A binder for ParE, a plasmid stabilization protein from Gammaproteobacteria, faces a chemically mixed surface. Aliphatic and aromatic side chains on a helix and neighbouring strands lie among loops that carry both positive and negative charges. The problem is to cover the nonpolar groups without stranding the polar ones. All structures and binding effects here, however plausible, are computed predictions and have not been measured.

Target sequence: MKPRYQLTLEAEQDLRGVFRYTLREWGSAQLERYRQALTETLNAIADGEVPRRVVSDNLPGVYVARCQHHFIFYVVPERKPPLVLAVLHERQDLVARLVERFEGY

The starting design is a 77-residue minibinder that meets ParE through its first and second helices.

Starting sequence: MSKEEKKRELEEAFSGIVSEYNEAMKKAEEKGASPEAKARLLEWKGIAISIAADFYEEDGLTEEEIIEILDRVRAKQ

Each design is made from, and compared with, the best so far, called the current lead. Edited residues always belong to the binder, and the residues they touch belong to ParE.

The first design has phenylalanine in place of Ile51, which rests against the target's Phe71 and Phe73, and serine in place of Glu58, which forms a salt bridge with its Arg53. It is predicted to bind far more loosely, and no reliable pose emerges. A rigid ring may crowd the aromatic patch, while serine cannot supply the charge pair. The starting design remains the lead.

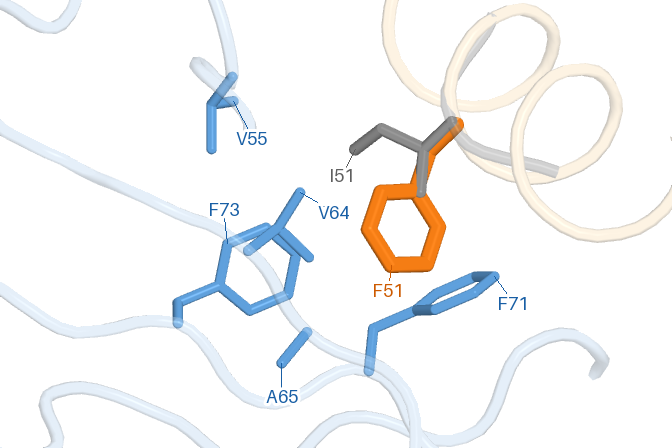
Phenylalanine in place of Ile51, overlaid on the lead's pose near ParE's Phe71 and Phe73, with the old side chain gray, the new one orange and target residues blue. Only one of the repeated predictions is pictured each time, with dashes for its possible hydrogen bonds; only those that persist from model to model count as bonds in the text.

The next has aspartate in place of Glu20 and methionine in place of Trp44. Glu20 hydrogen bonds to the target backbone from Leu94 to Ala96, close to the like charge of Asp93, while Trp44 covers Leu59, Leu98, Val99 and Phe102. When the pair is modelled, the complex is stabilized, and this becomes the lead. Asp20 bonds to the backbone of Asp93 and Leu94, and Met44 keeps only Leu98 and Val99. The binder's Tyr21 now reaches Val95, and its Arg40 bonds to the backbone of Phe102 and Tyr105. Flexible methionine may let the helices settle closer, though neither edit is tested alone.

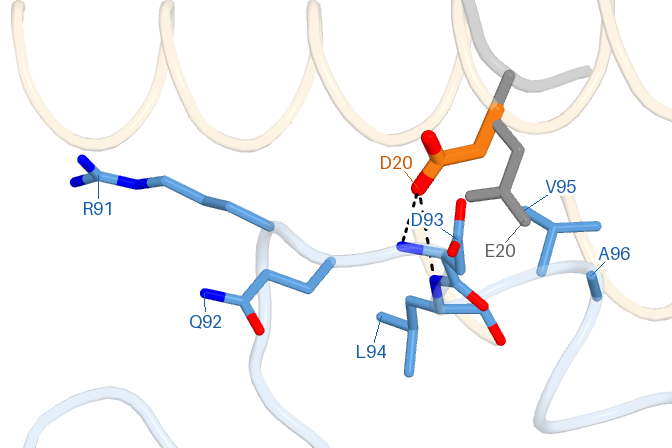
Aspartate in place of Glu20, beside ParE's Asp93, Leu94 and Val95.

Isoleucine in place of Leu41, which touches ParE's Val99, comes with leucine in place of Ile51, which now contacts Val64 as well as Phe71 and Phe73. The predicted change in binding is a large decrease. Ile41 only grazes Val95 and Val99, Leu51 loses Val64, and the binder's Ile17 leaves Leu94. Both edits merely move a branch point, suggesting that shape matters as well as hydrophobicity.

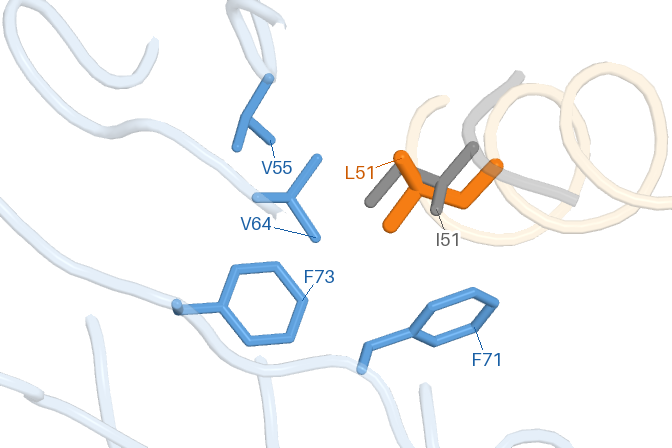
Leucine in place of Ile51, near ParE's Val64, Phe71 and Phe73.

Another design has glycine in place of Asp20, valine in place of Glu43 and serine in place of Ala48. Asp20 holds the target backbone, Glu43 hydrogen bonds to Asn58, and Ala48 sits against Leu94. Compared with the current lead, it is predicted to reduce affinity sharply, with no dependable pose. Losing polar anchors and putting a hydroxyl against leucine could each contribute.

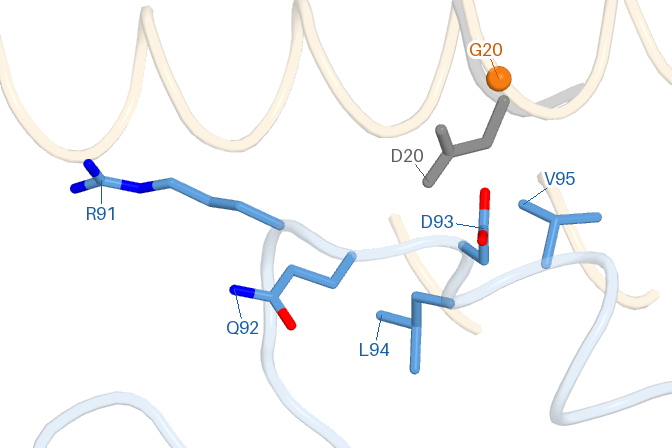
Glycine in place of Asp20, overlaid on the lead's pose near ParE's Asp93 and Leu94.

Consider glycine in place of Tyr21, which leans on ParE's Val95, together with tyrosine in place of Glu43, the partner of Asn58. The pair worsens predicted binding. Tyr43 bonds to both Ser56 and Asn58, and the binder's Lys45 reaches Val95, but Gly21 scarcely meets that valine. The lost ring and glycine's poor helix propensity may outweigh the gains.

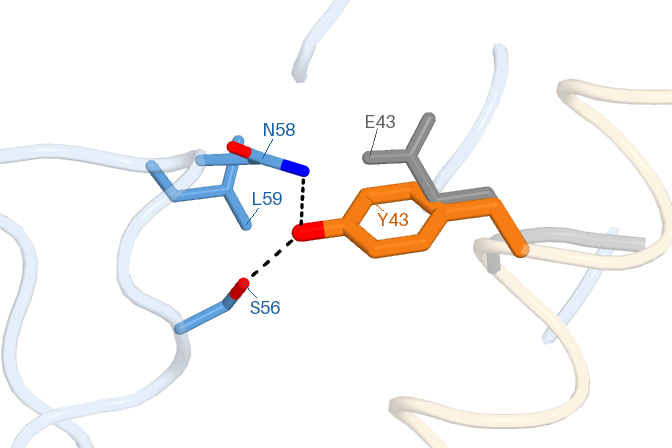
Tyrosine in place of Glu43, near ParE's Ser56, Asn58 and Leu59.

A single edit follows, leucine in place of Ala24, which has no steady contact with the target. This design is predicted to bind much more loosely and yields no trustworthy pose. The contacts do not explain why, and the lead stands.

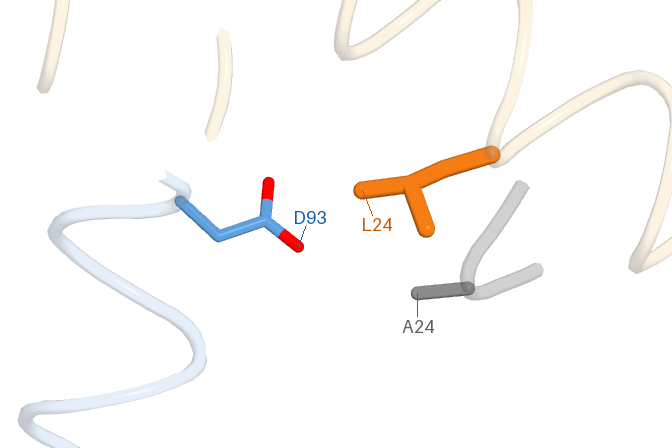
Leucine in place of Ala24, with ParE's Asp93.

The next design has lysine in place of Glu12, threonine in place of Ala13 and glutamine in place of Asp20. Glu12 forms a salt bridge with ParE's Arg91, Ala13 brushes that arginine, and Asp20 bonds to the backbone beside the negative charge of Asp93. In the model the complex is stabilized, and all three edits carry forward. Lys12 lies along Arg91, whose salt bridge passes to the binder's Glu9, and Thr13 hydrogen bonds to Glu90 and Arg91. Gln20 keeps the bond to the Leu94 backbone, although the binder's Tyr21 and Leu41 lose their packing. Relief of charge repulsion and the new hydroxyl bonds are both plausible causes.

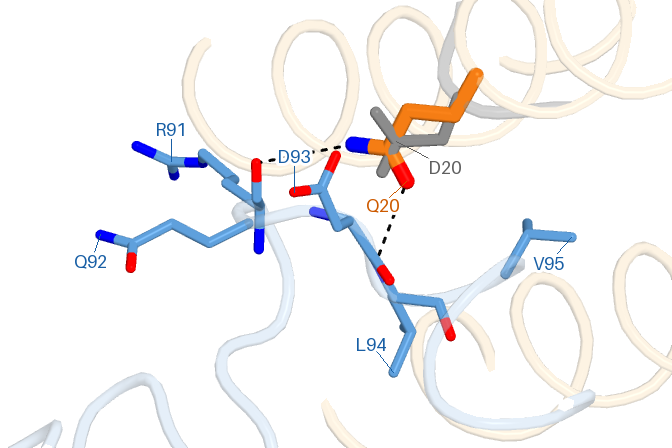
Glutamine in place of Asp20, beside ParE's Asp93, Leu94 and Val95.

Methionine in place of Ile47 is joined by tyrosine in place of Ala52 and isoleucine in place of Phe55. Ile47 contacts the target's Ser56 and Leu59, Ala52 grazes Phe71, and Phe55 lies among Arg53, Val64, Ala65, Arg66 and Phe71. The computed change in binding is a steep decrease, with no settled pose. Isoleucine probably cannot replace the broad ring, and tyrosine may not fit where alanine does.

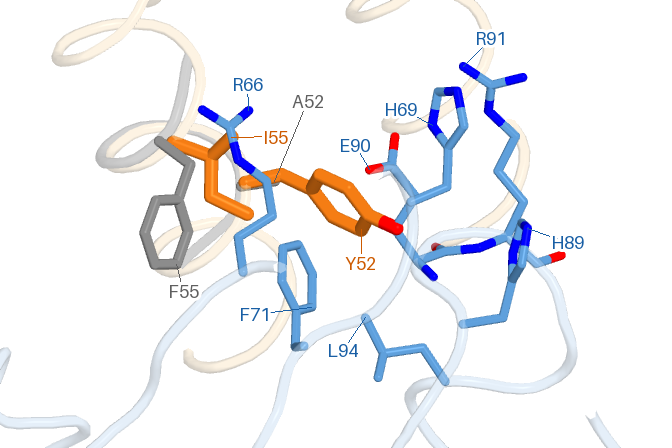
Isoleucine in place of Phe55 and tyrosine in place of Ala52, overlaid on the lead's pose near ParE's Arg66 and Phe71.

Another design has tryptophan in place of Ile51, valine in place of Ala52 and tryptophan in place of Phe55, all of which adjoin ParE's Phe71. Relative to the lead, it is predicted to reduce affinity greatly, and its placement is uncertain. Every edit adds volume, so overfilling of the strand surface is a likely cause.

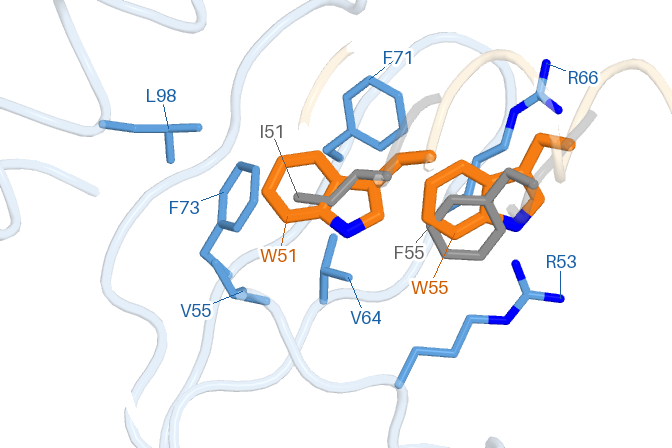
Tryptophan in place of both Phe55 and Ile51, near ParE's Val64, Phe71 and Phe73.

Take next leucine in place of Arg40, which touches the target's Val99 and bonds to the Phe102 backbone, with arginine in place of Tyr56, which bonds to Glu90. These edits worsen predicted binding severely, leaving no reliable pose. Leucine's side chain cannot donate a hydrogen bond, and an arginine that might pair with Glu90 could also be repelled by ParE's nearby arginines.

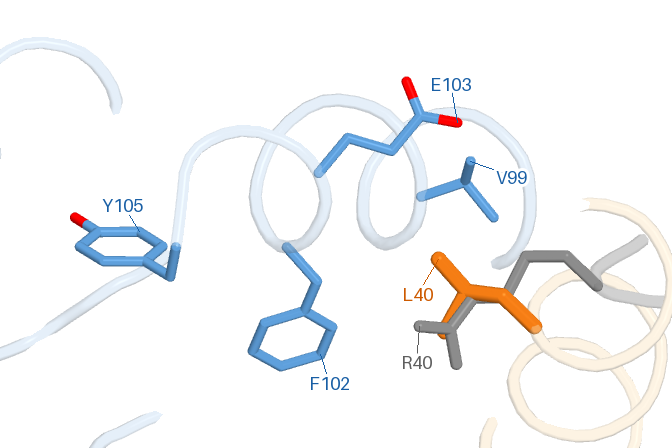
Leucine in place of Arg40, near ParE's Val99, Phe102 and Tyr105.

Glutamine in place of Glu9, glutamate in place of Ile51 and phenylalanine in place of Glu58 come together. The old glutamates pair with ParE's Arg91 and Arg53 respectively, and Ile51 covers the aromatic patch. The design is expected to bind far more loosely, with no convincing pose. It removes charge pairs while putting a carboxylate on a nonpolar surface, and either could be costly.

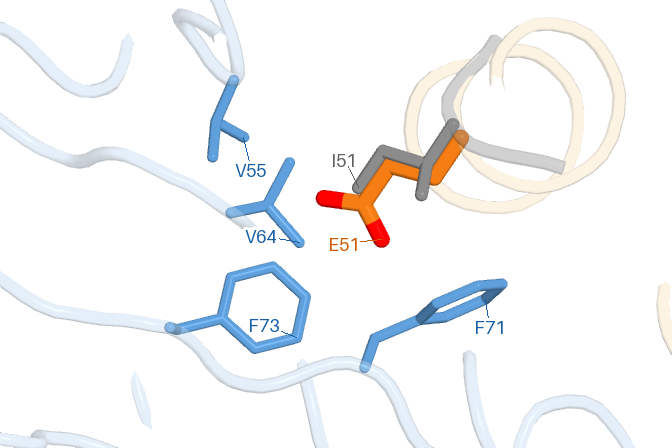
Glutamate in place of Ile51, overlaid on the lead's pose near ParE's Val64, Phe71 and Phe73.

The next has leucine in place of Ile47, the neighbour of the target's Ser56 and Leu59, and glutamine in place of Glu58, the partner of Arg53. When these are modelled, the complex is destabilized. Leu47 shifts to Val55, and Gln58 keeps only a neutral hydrogen bond to Arg53. The binder's Tyr56 gains Arg66, but its Ile51 loses Val64. Weaker electrostatics and altered packing may share the cost.

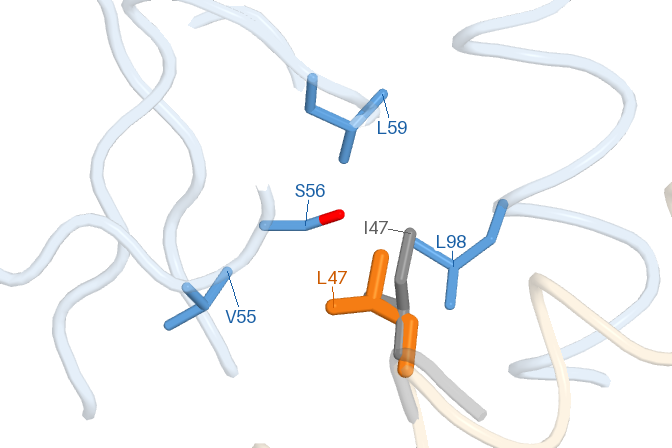
Leucine in place of Ile47, near ParE's Val55, Ser56 and Leu59.

Aspartate in place of Glu43, which bonds to ParE's Asn58, accompanies histidine in place of Ala48, which touches Leu94. The predicted effect on binding is a large decrease, and the pose is unresolved. Aspartate may fall short of the asparagine, while a polar ring may crowd the leucine.

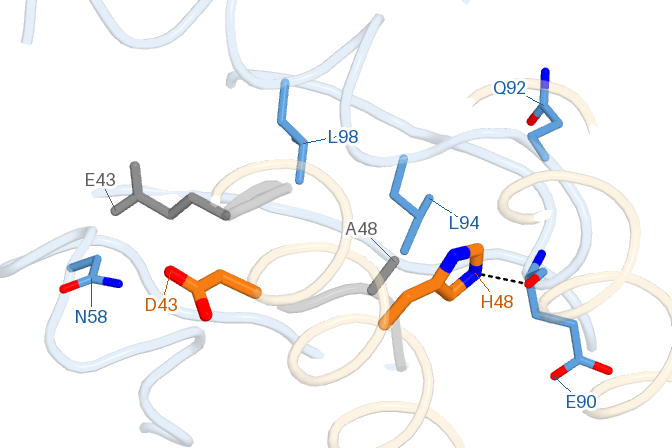
Histidine in place of Ala48 and aspartate in place of Glu43, with ParE's Asn58 and Leu94.

Another design has tyrosine in place of Gln20, leucine in place of Met44 and threonine in place of Ala52. The old residues meet, respectively, the target's Asp93 and Leu94 backbone, its Leu98 and Val99, and the edge of Phe71. Against the lead, the edits are predicted to reduce affinity markedly, with no dependable pose. Tyrosine probably cannot reproduce the amide's bonding, and the branched replacements may fit poorly.

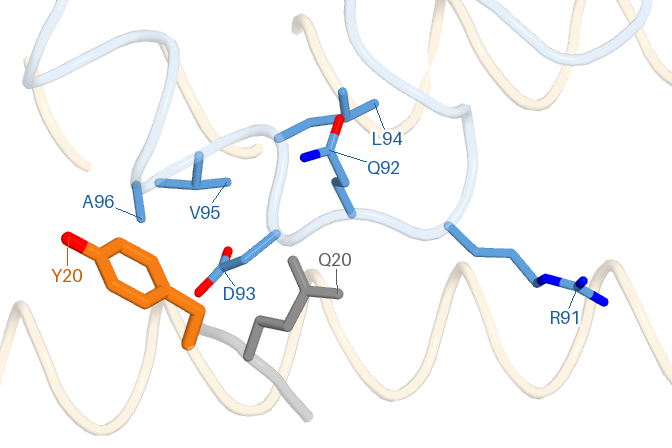
Tyrosine in place of Gln20, near ParE's Asp93, Leu94 and Val95.

Consider glycine in place of Ala52, at the edge of ParE's Phe71, and asparagine in place of Asp54, which forms a salt bridge with Arg53. Together they worsen modelled binding. Gly52 still grazes Phe71, but Asn54 makes no steady contact. The lost charge pair is a likely cause, though glycine may also loosen the helix.

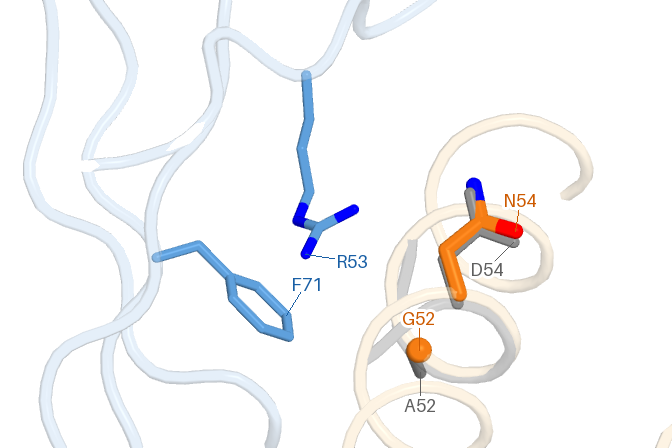
Asparagine in place of Asp54 and glycine in place of Ala52, with ParE's Arg53 and Phe71.

Tyrosine in place of Gln20 and aspartate in place of Glu43 now join histidine in place of Phe55. The old residues engage the target's Leu94 backbone, Asn58 and the strand surface around Phe71. This design is predicted to bind far more loosely and has no reliable pose. Histidine is smaller and more polar than phenylalanine, but its companions have each appeared in a weaker design, so its share is unclear.

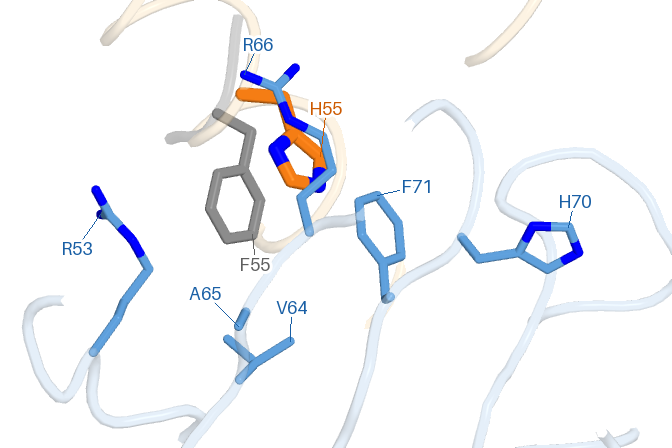
Histidine in place of Phe55, overlaid on the lead's pose near ParE's Arg53, Arg66 and Phe71.

The next has threonine in place of Glu43, beside ParE's Asn58, and lysine in place of Phe55, between its Arg53 and Arg66. In the model the complex is strongly destabilized, with no settled pose. Lysine gives up the ring and brings positive charge close to arginines, a probable penalty whatever threonine contributes.

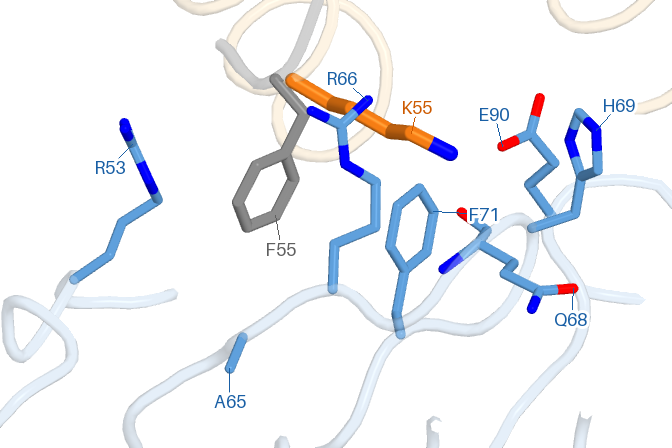
Lysine in place of Phe55, overlaid on the lead's pose near ParE's Arg53, Arg66 and Phe71.

Glutamine in place of Leu41, glutamine in place of Glu43 and tryptophan in place of Ala48 are tried together. Leu41 skims the target's Val95 and Val99, Glu43 bonds to Asn58, and Ala48 touches Leu94. The predicted change in binding is about nil, and the lead is retained. The binder, however, docks differently: Trp48 lies against ParE's Leu15, Phe19, Arg35 and Leu38, Gln41 bonds to its Asn43, and Gln43 to its Tyr5 backbone. The similar outcome therefore does not show that tryptophan fits the original site.

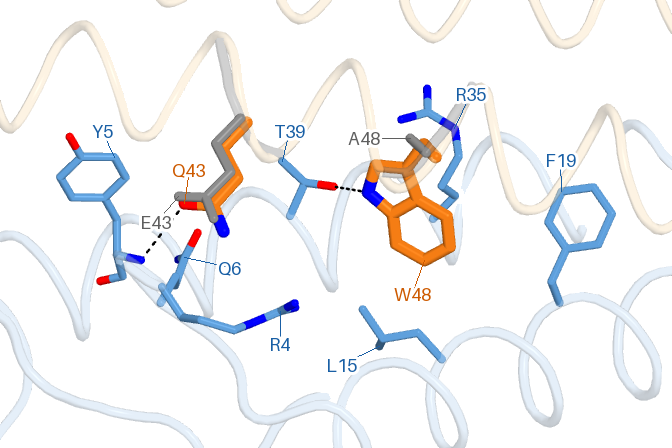
Tryptophan in place of Ala48 and glutamine in place of Glu43, with the old binder overlaid on the new pose near ParE's Tyr5, Leu15 and Phe19.

Leucine in place of Ala24 returns as a single edit, with the alanine still making no steady target contact. Compared with the current lead, it is predicted to enhance affinity, and it is kept. Leu24 covers ParE's Val95 and Ala96, while the binder's Gln20 gains packing on Val95 and hydrogen bonds to Asp93 and the Ala96 backbone. The earlier attempt differed only at binder positions 12, 13 and 20, so leucine's value depends on that background. Perhaps glutamine, a helical turn away, seats the helix where leucine can pack.

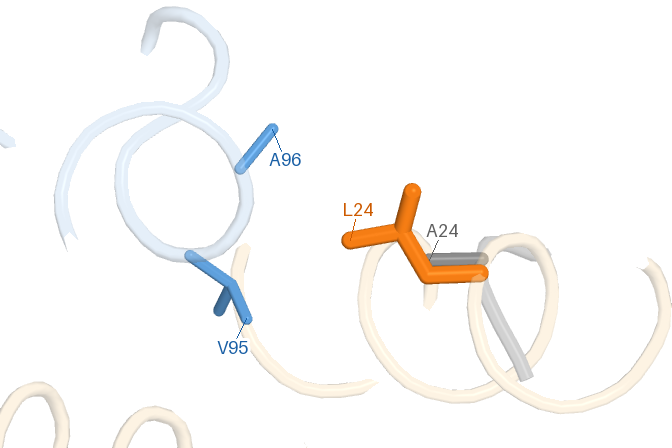
Leucine in place of Ala24, beside ParE's Val95 and Ala96.

This design is the overall best, with a confidently modelled interface and far better predicted binding than the start. It carries Lys12, Thr13, Gln20, Leu24 and Met44 as its changes.

Final sequence: MSKEEKKRELEKTFSGIVSQYNELMKKAEEKGASPEAKARLLEMKGIAISIAADFYEEDGLTEEEIIEILDRVRAKQ

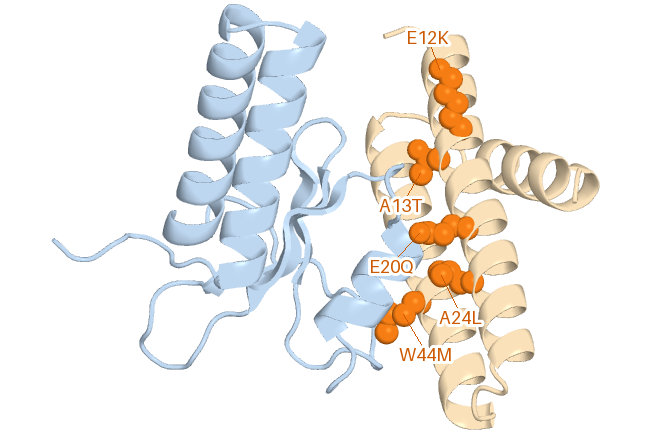
The final complex, with ParE pale blue, the binder pale orange and the side chains that differ from the start as orange spheres.

The predictions favor a closely fitted nonpolar core on the binder's second helix: Ile51 and Phe55 over ParE's strands around Phe71, Ile47 against Leu59, Met44 on Leu98 and Val99, and small alanines at 48 and 52. Around it they favor acids at binder positions 54, 58 and 59 for the target's Arg53 and Arg66, Arg40 for the backbone near Phe102, Glu43 beside Asn58 and Tyr56 for Glu90.

On the first helix they favor Glu9 and Thr13 facing ParE's Glu90 and Arg91, Ile17 on Leu94, and a neutral amide at 20 beside Asp93. Leucine at 24 is favored only in the background containing Lys12, Thr13 and Gln20. They disfavor added bulk or charge in the core, glycine in the contacting helices and loss of the acids facing Arg53, although these warnings rest on combined edits whose separate effects remain uncertain.